Side-chain changes in a minibinder against dihydrodipicolinate synthase

The target is dihydrodipicolinate synthase from Oceanicoccus, and the sequence used here may be a single domain of it. The starting design is a 64-residue minibinder. Every structure and outcome below comes from prediction, with no affinity measured.

Target sequence: MEAQRQSIDDLARRHFGRQLNGQKDNDIALMQRLLDENIVTSRDVRQLQSMGLILGQILKSQKGLSWIIYIDKYGRSKALQVRGFEKEFIFPVTQISRKAEVGIRVNVAEIYKELEQTVIDIRNKPPF

Starting design: SQFTEAEIAAMPPEVRAAYERGLPVVVVREDEEEDEDGEGYVYYYVGAFSPSEAKYYYRRRRAQ

Here is the predicted structure of the unmutated complex.
Amino acid sequence: MEAQRQSIDDLARRHFGRQLNGQKDNDIALMQRLLDENIVTSRDVRQLQSMGLILGQILKSQKGLSWIIYIDKYGRSKALQVRGFEKEFIFPVTQISRKAEVGIRVNVAEIYKELEQTVIDIRNKPPF
Amino acid sequence: SQFTEAEIAAMPPEVRAAYERGLPVVVVREDEEEDEDGEGYVYYYVGAFSPSEAKYYYRRRRAQ
């Protein structure tokens, strides 16, 4: 997890003289710039997933979520869980790469807003 | 879809029996970095491809 964050931070430092600091607005703006300037492209799947992980870490911090390992017939992935909602999961890691893969223009702030809305929607459900 | 032999051996007997019959099983465990209070649990969601649709699930403390 830290190595993936460090990879994106290294790009921001090398190309912009800037660094990630865990704050939503700063980190989203830096990641948006990496995409807009084609430093990270749709072919850079690992780096796109590292950006998704960074969004997840911000969301975890801002909403008090927990990382879990989700294992199904497709494989193993990291997900976020809202305490008390044991059947609901949020999958931030692929949110950027999925849009980039199909050629959709990536808006990092909008993806983060959608993740926030998902947390809100989960918390409005009765616990199972 | 592919659990290791160790993971299958760690399944509660009812979960393993369901898995061996071909029923869907999803496993969720806390990330090791999140297990600060020593309550790392493994959850087994049986009977559906999605935990939200599973008829039942099991909770078991992570084996040492």

The binder's first strand pairs with a target strand: binder Val27, Arg29 and the loop residue Asp31 form backbone hydrogen bonds with target Ile71, Ile69 and Trp67, respectively. Binder Val26, Val28 and Pro51 lie on a hydrophobic patch formed by target Ile68, Tyr70 and Phe89, while tyrosines from the binder's second and third strands meet the target loop at Glu86 and Lys87. Salt bridges join binder Glu7, Asp31 and Glu34 to target Arg76, Lys78 and Lys60, respectively.

Each variant is built on and compared with the reference, the best design up to that point.

1. Arg29Val + Tyr57Thr is superior to the starting design by the score. In the first strand, valine keeps the backbone bond to target Ile69 and removes a positive charge near target Arg76. In the third, threonine hardly reaches target Lys87, where the tyrosine rested. Binder Tyr43 and Ala54 also loosen their hold on that loop, so the contacts offer no clear account of the gain. Both changes enter the reference.

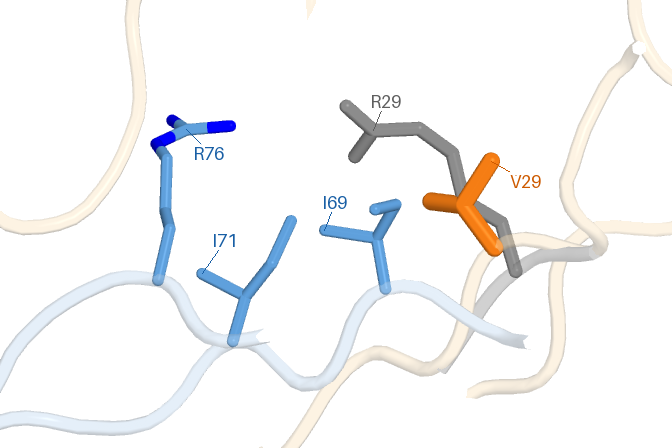
Arg29Val beside target Ile69, Ile71 and Arg76, with the old side chain gray, the new one orange and target residues blue. In every panel, a dashed line is a polar contact in that particular model; the text counts only contacts that most of the models share.

2. Val29Arg leaves predicted binding about the same. Arginine keeps the backbone bond and adds side-chain contact with target Ile69. Since either residue serves here, the previous gain probably comes from Tyr57Thr. The reference retains Val29.

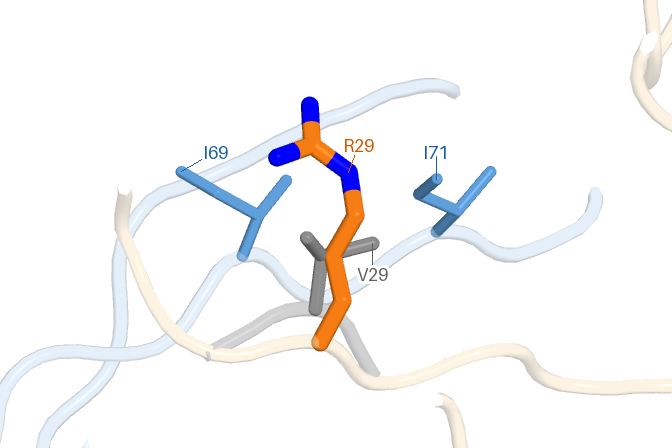
Val29Arg with target Ile69 and Ile71.

3. With Val28Leu, the modelled interaction gets much weaker. This first-strand valine contacts target Ile68, Tyr70 and Phe89 together, whereas leucine loses Tyr70. Both side chains are hydrophobic, which suggests that the patch needs the compact, beta-branched shape of valine.

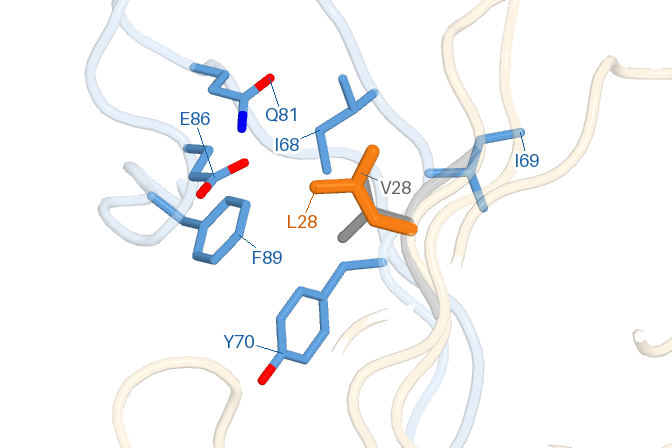
Val28Leu among target residues including Ile68, Tyr70 and Phe89.

4. Asp31Ile + Pro51Asp is far inferior by the score. Isoleucine trades the salt bridge to target Lys78 for contact with target Ile68 and Ile69. In another binder loop, Pro51 sits against target Tyr70, Lys87 and Phe89, while its replacement only grazes Lys87. A carboxylate is a poor partner for that aromatic surface and a plausible cause, although the two changes are not separated.

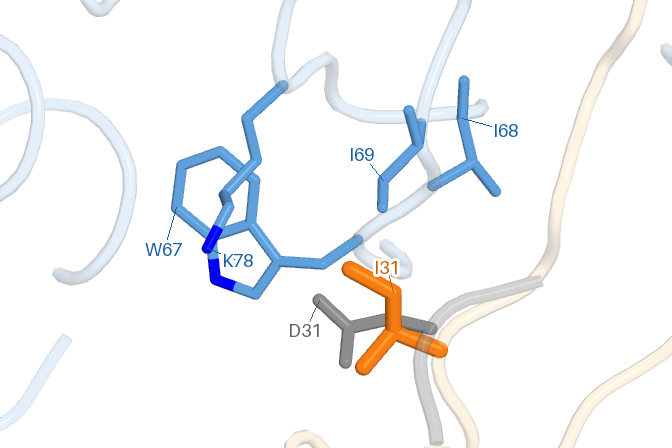
Asp31Ile with target Trp67, Ile68, Ile69 and Lys78.

5. Val26Tyr makes predicted binding much weaker. The first-strand valine rests on target Tyr70, and with tyrosine in its place the binder cannot be positioned reliably. The ring may be too bulky, but there are no dependable new contacts to inspect.

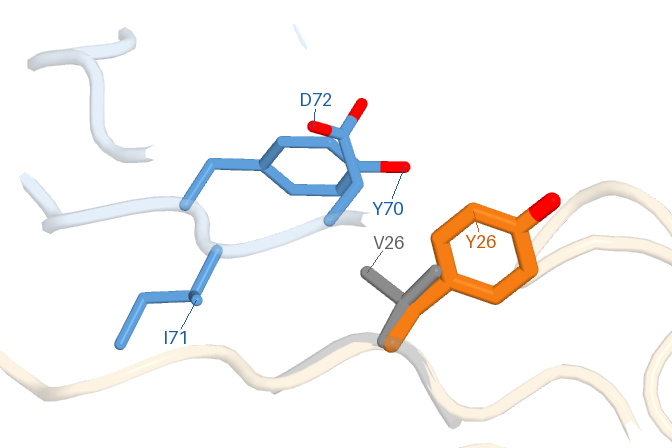
Val26Tyr near target Tyr70, Ile71 and Asp72.

6. Tyr43Gln + Tyr45Leu is inferior by the score. Both positions lie in the second strand, where residue 43 is marginal to the interface in either form. Binder Tyr45 hydrogen-bonds to the backbone of target Glu86 and lies against target Glu86, Lys87 and Phe89. Leucine retains only Phe89, so losing the ring and its hydroxyl is the likelier cost.

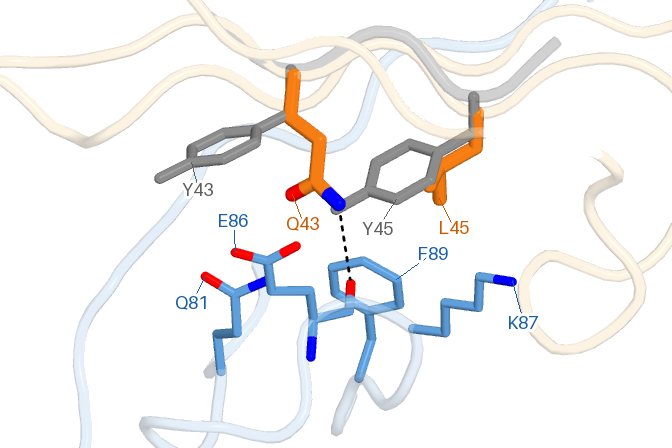
Tyr43Gln + Tyr45Leu facing target Gln81, Glu86, Lys87 and Phe89.

7. For Glu7Tyr + Val26Lys, predicted binding is much weaker. In the first helix, tyrosine gives up the salt bridge to target Arg76 and touches target Ile71. Lysine still meets target Tyr70 and gains a salt bridge to target Asp72, but binder Val27 and Phe49 lose their packing against target Ile71 and Lys73. The new ion pair apparently cannot offset these losses.

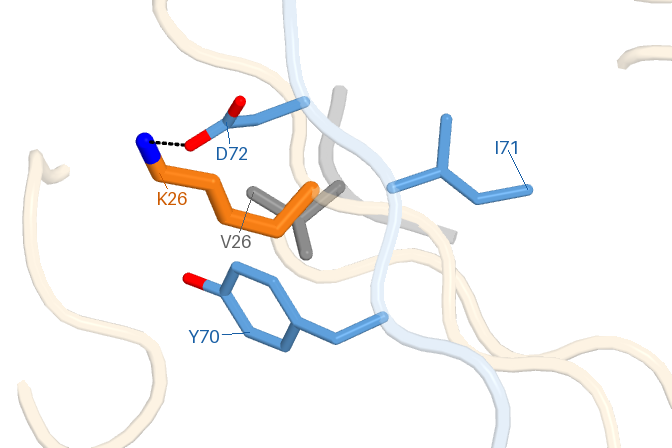
Val26Lys with target Tyr70, Ile71 and Asp72.

8. Glu33Asp makes no appreciable difference to the score. The loop glutamate only brushes target Met1, and the shorter aspartate has no consistent partner, so little appears to be at stake in this reference. Glu33 stays.

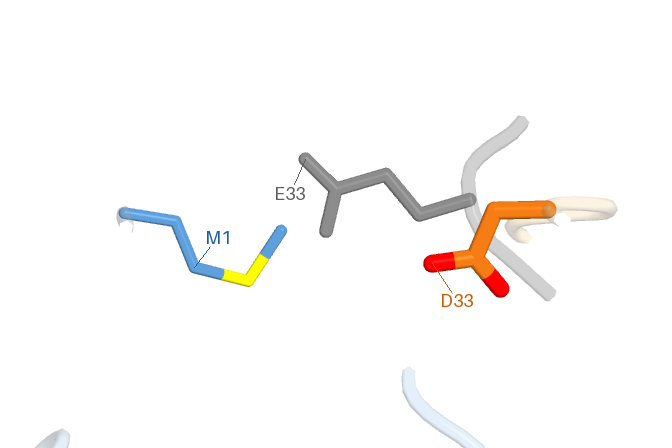
Glu33Asp and target Met1.

9. Val27Trp + Phe49Tyr greatly weakens the modelled interaction. In the reference, Val27 meets target Ile71 through both backbone and side chain, and Phe49 leans on target Lys73. The variant has no trustworthy placement. Tryptophan may crowd the paired strands, though a cost from the new hydroxyl at position 49 cannot be excluded.

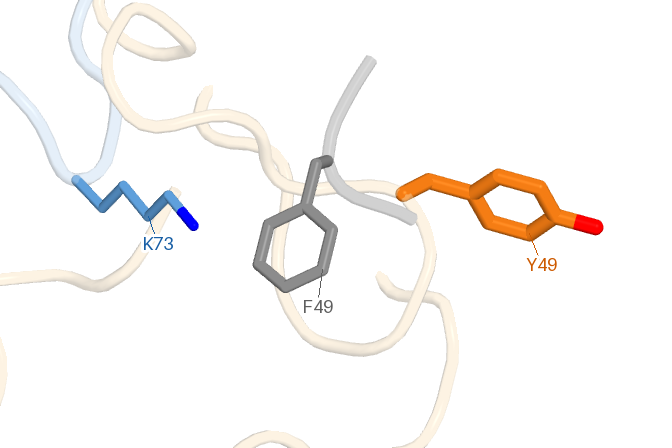
Phe49Tyr near target Lys73, with the variant superimposed on the reference pose.

10. Glu7Leu + Val27Phe gives weaker predicted binding. Phenylalanine preserves both kinds of contact with target Ile71, while leucine loses the salt bridge to target Arg76 and finds no steady substitute. Both variants that remove binder Glu7 fare poorly, consistent with a useful charge pair, but each also alters a strand valine.

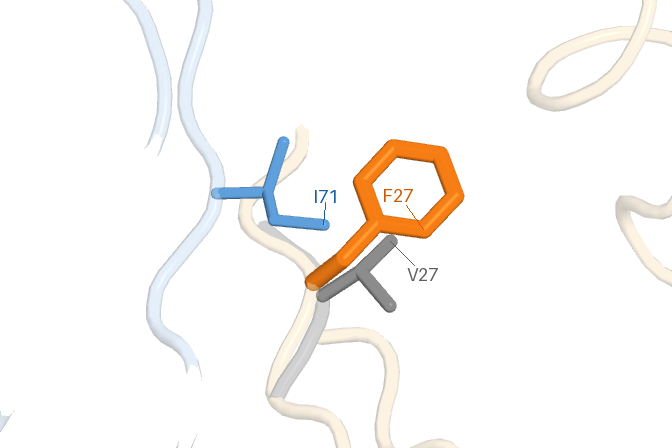
Val27Phe against target Ile71.

11. With Val29Arg + Asp31Ala, the modelled interaction gets stronger. Alanine keeps the backbone bond and packing with target Trp67 and adds target Ile68 and Ile69, while binder Glu33 takes over the salt bridge to target Lys78. Arginine lies along target Ile69, close to the like charge of target Arg76. Because Val29Arg alone is neutral, Asp31Ala probably supplies the gain, perhaps by fitting a small nonpolar group against hydrophobic neighbors. Both changes are carried forward.

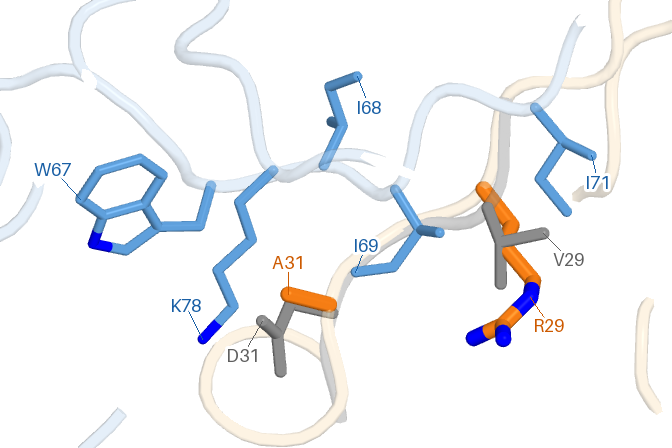
Val29Arg + Asp31Ala with target Trp67, Ile68, Ile69, Ile71 and Lys78.

12. By the score, Ala31Val + Phe49Tyr is inferior to the new reference. Valine keeps the same target partners as alanine, and tyrosine still meets target Lys73. However, binder Glu33 and Glu34 lose their salt bridges to target Lys78 and Lys60. The larger residue at 31 may displace this acidic loop, though its effect is not isolated.

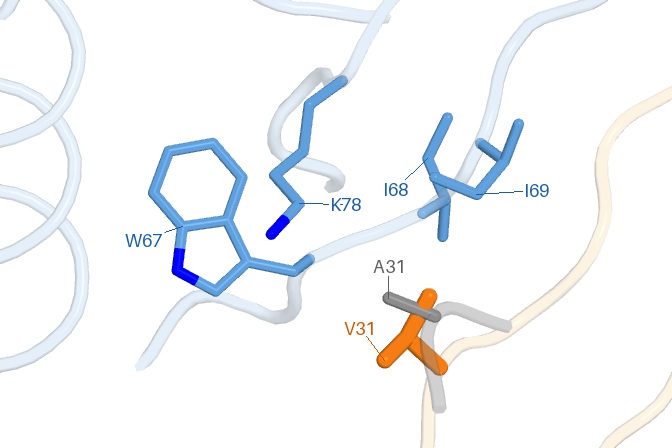
Ala31Val beside target Trp67, Ile68, Ile69 and Lys78.

13. Glu34Gln + Pro51Tyr weakens predicted binding sharply. Neutral glutamine loses the salt bridge to target Lys60 and the hydrogen bond and packing with target Trp67. Tyrosine holds none of proline's contacts with target Tyr70, Lys87 and Phe89, and binder Val28 also parts from Tyr70. Two regions suffer at once, and either could explain the drop.

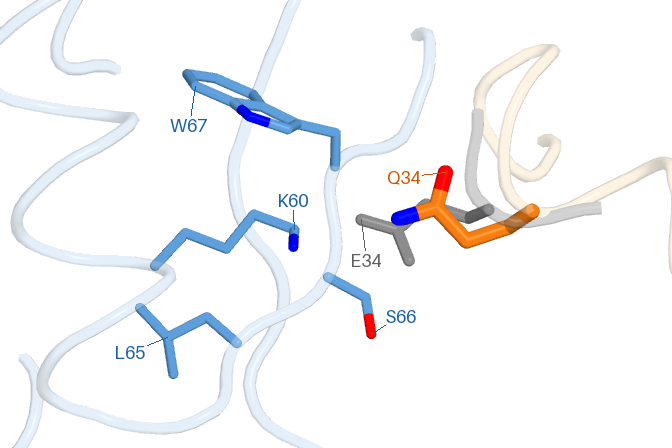
Glu34Gln with target Lys60, Leu65, Ser66 and Trp67.

14. After Gln2Ala + Arg29Glu, the modelled interaction is weaker. Near the binder's N terminus, alanine keeps contact with target Lys73 but loses the hydrogen bonds to target Asp72 and Arg76. Glutamate keeps the strand pairing, its side chain moves from target Ile69 to Ile71, and the whole binder shifts. An acid might seem well suited near target Arg76, yet no new salt bridge appears.

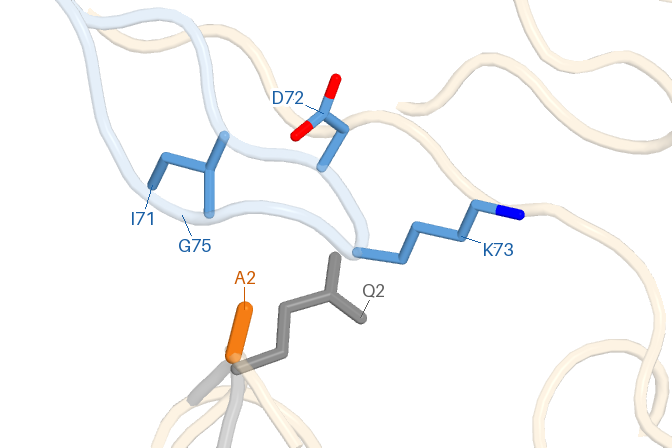
Gln2Ala near target Ile71, Asp72, Lys73 and Gly75.

15. Tyr45Gln + Phe49Ala is markedly inferior by the score. Glutamine preserves the hydrogen bond to the backbone of target Glu86 but no longer lies on target Lys87, and alanine falls short of target Lys73. Aromatic rings can cover the hydrocarbon stretch of a lysine, and losing two such contacts plausibly accounts for the large decline.

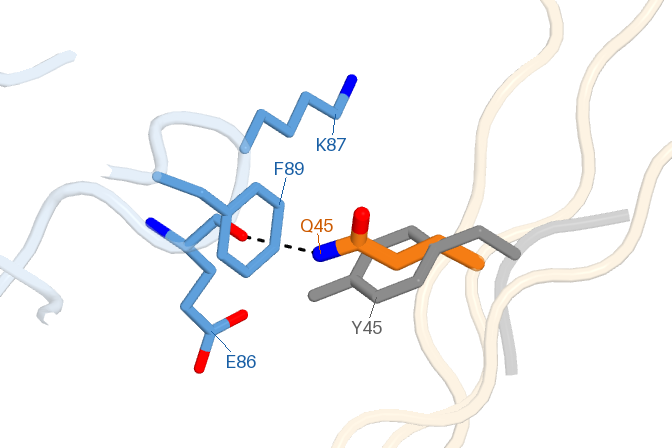
Tyr45Gln facing target Glu86, Lys87 and Phe89.

16. Glu30Pro makes predicted binding stronger. Either residue at this first-strand position only skims target Trp67, Ile68 and Ile69, so the contacts do not explain the result. Proline may hold the backbone in a suitable shape, or removing a charge may help. Pro30 joins the reference.

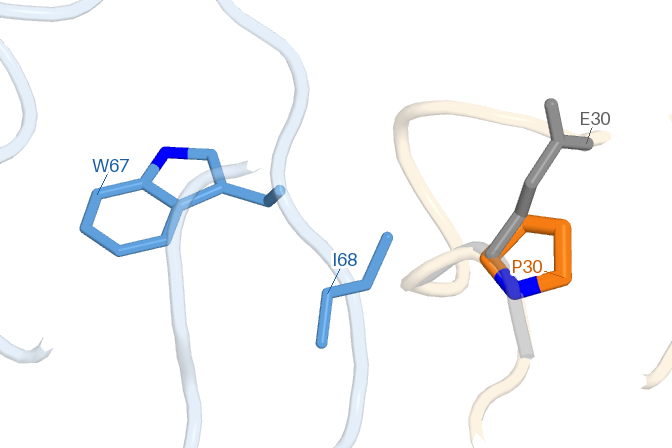
Glu30Pro beside target Trp67 and Ile68.

17. Phe3Leu + Pro30Glu weakens the modelled interaction. Leucine, in the N-terminal loop, rests on target Ile71 as phenylalanine does, and position 30 remains at the fringe of the interface. Undoing the favorable proline change is the simplest explanation.

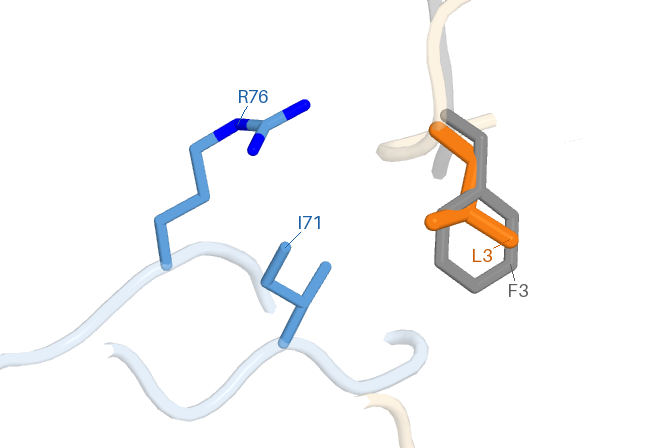
Phe3Leu with target Ile71 and Arg76.

18. Gln2Pro + Phe3Leu is about level with the reference by the score. Proline loses the contacts with target Asp72 but keeps target Lys73, adding contact with target Gly75 and a backbone hydrogen bond to target Arg76. Leucine again covers target Ile71. This end of the binder seems to accept alternative arrangements, and neither change is kept.

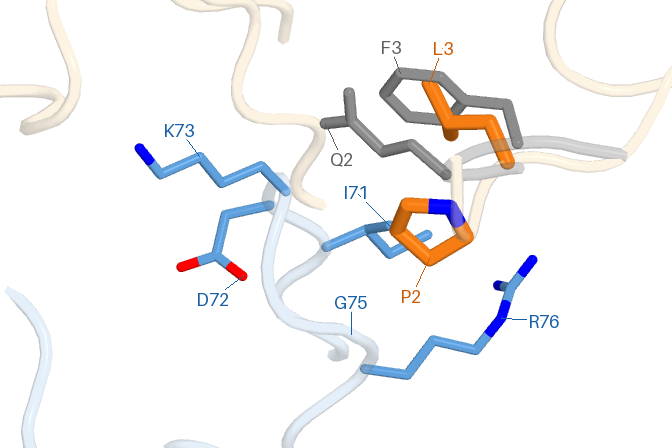
Gln2Pro + Phe3Leu with target Ile71, Asp72, Lys73, Gly75 and Arg76.

The best design overall is variant 16, which differs from the start by Glu30Pro + Asp31Ala + Tyr57Thr. Its predicted binding is far stronger than that of the starting design, and its interface is modelled with confidence.

Final design: SQFTEAEIAAMPPEVRAAYERGLPVVVVRPAEEEDEDGEGYVYYYVGAFSPSEAKYTYRRRRAQ

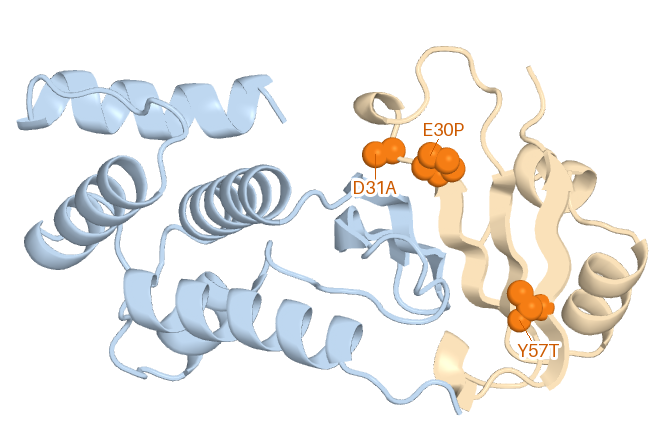
The final complex, with the target pale blue, the binder pale orange and the side chains that differ from the start as orange spheres.

For this target, the predictions favor a binder that pairs its backbone with target Trp67, Ile69 and Ile71 and covers the neighboring hydrophobic surface with compact side chains: valines at binder positions 26, 27 and 28, alanine at 31 and proline at 51. They also favor proline at 30 and, by inference, threonine over tyrosine at 57. Around this core, the preferred design sets aromatic Tyr45 and Phe49 against target Lys87 and Lys73, and acidic Glu7, Glu33 and Glu34 against target Arg76, Lys78 and Lys60. Binder positions 2, 3 and 29 allow some variation.

The clearest thing to avoid is extra bulk at binder positions 26 and 28, where single changes greatly weaken predicted binding. Paired changes also argue, less directly, against large rings at 27, residues bigger than alanine at 31, replacing Pro51, stripping the rings from 45 and 49, and neutralizing Glu7 or Glu34.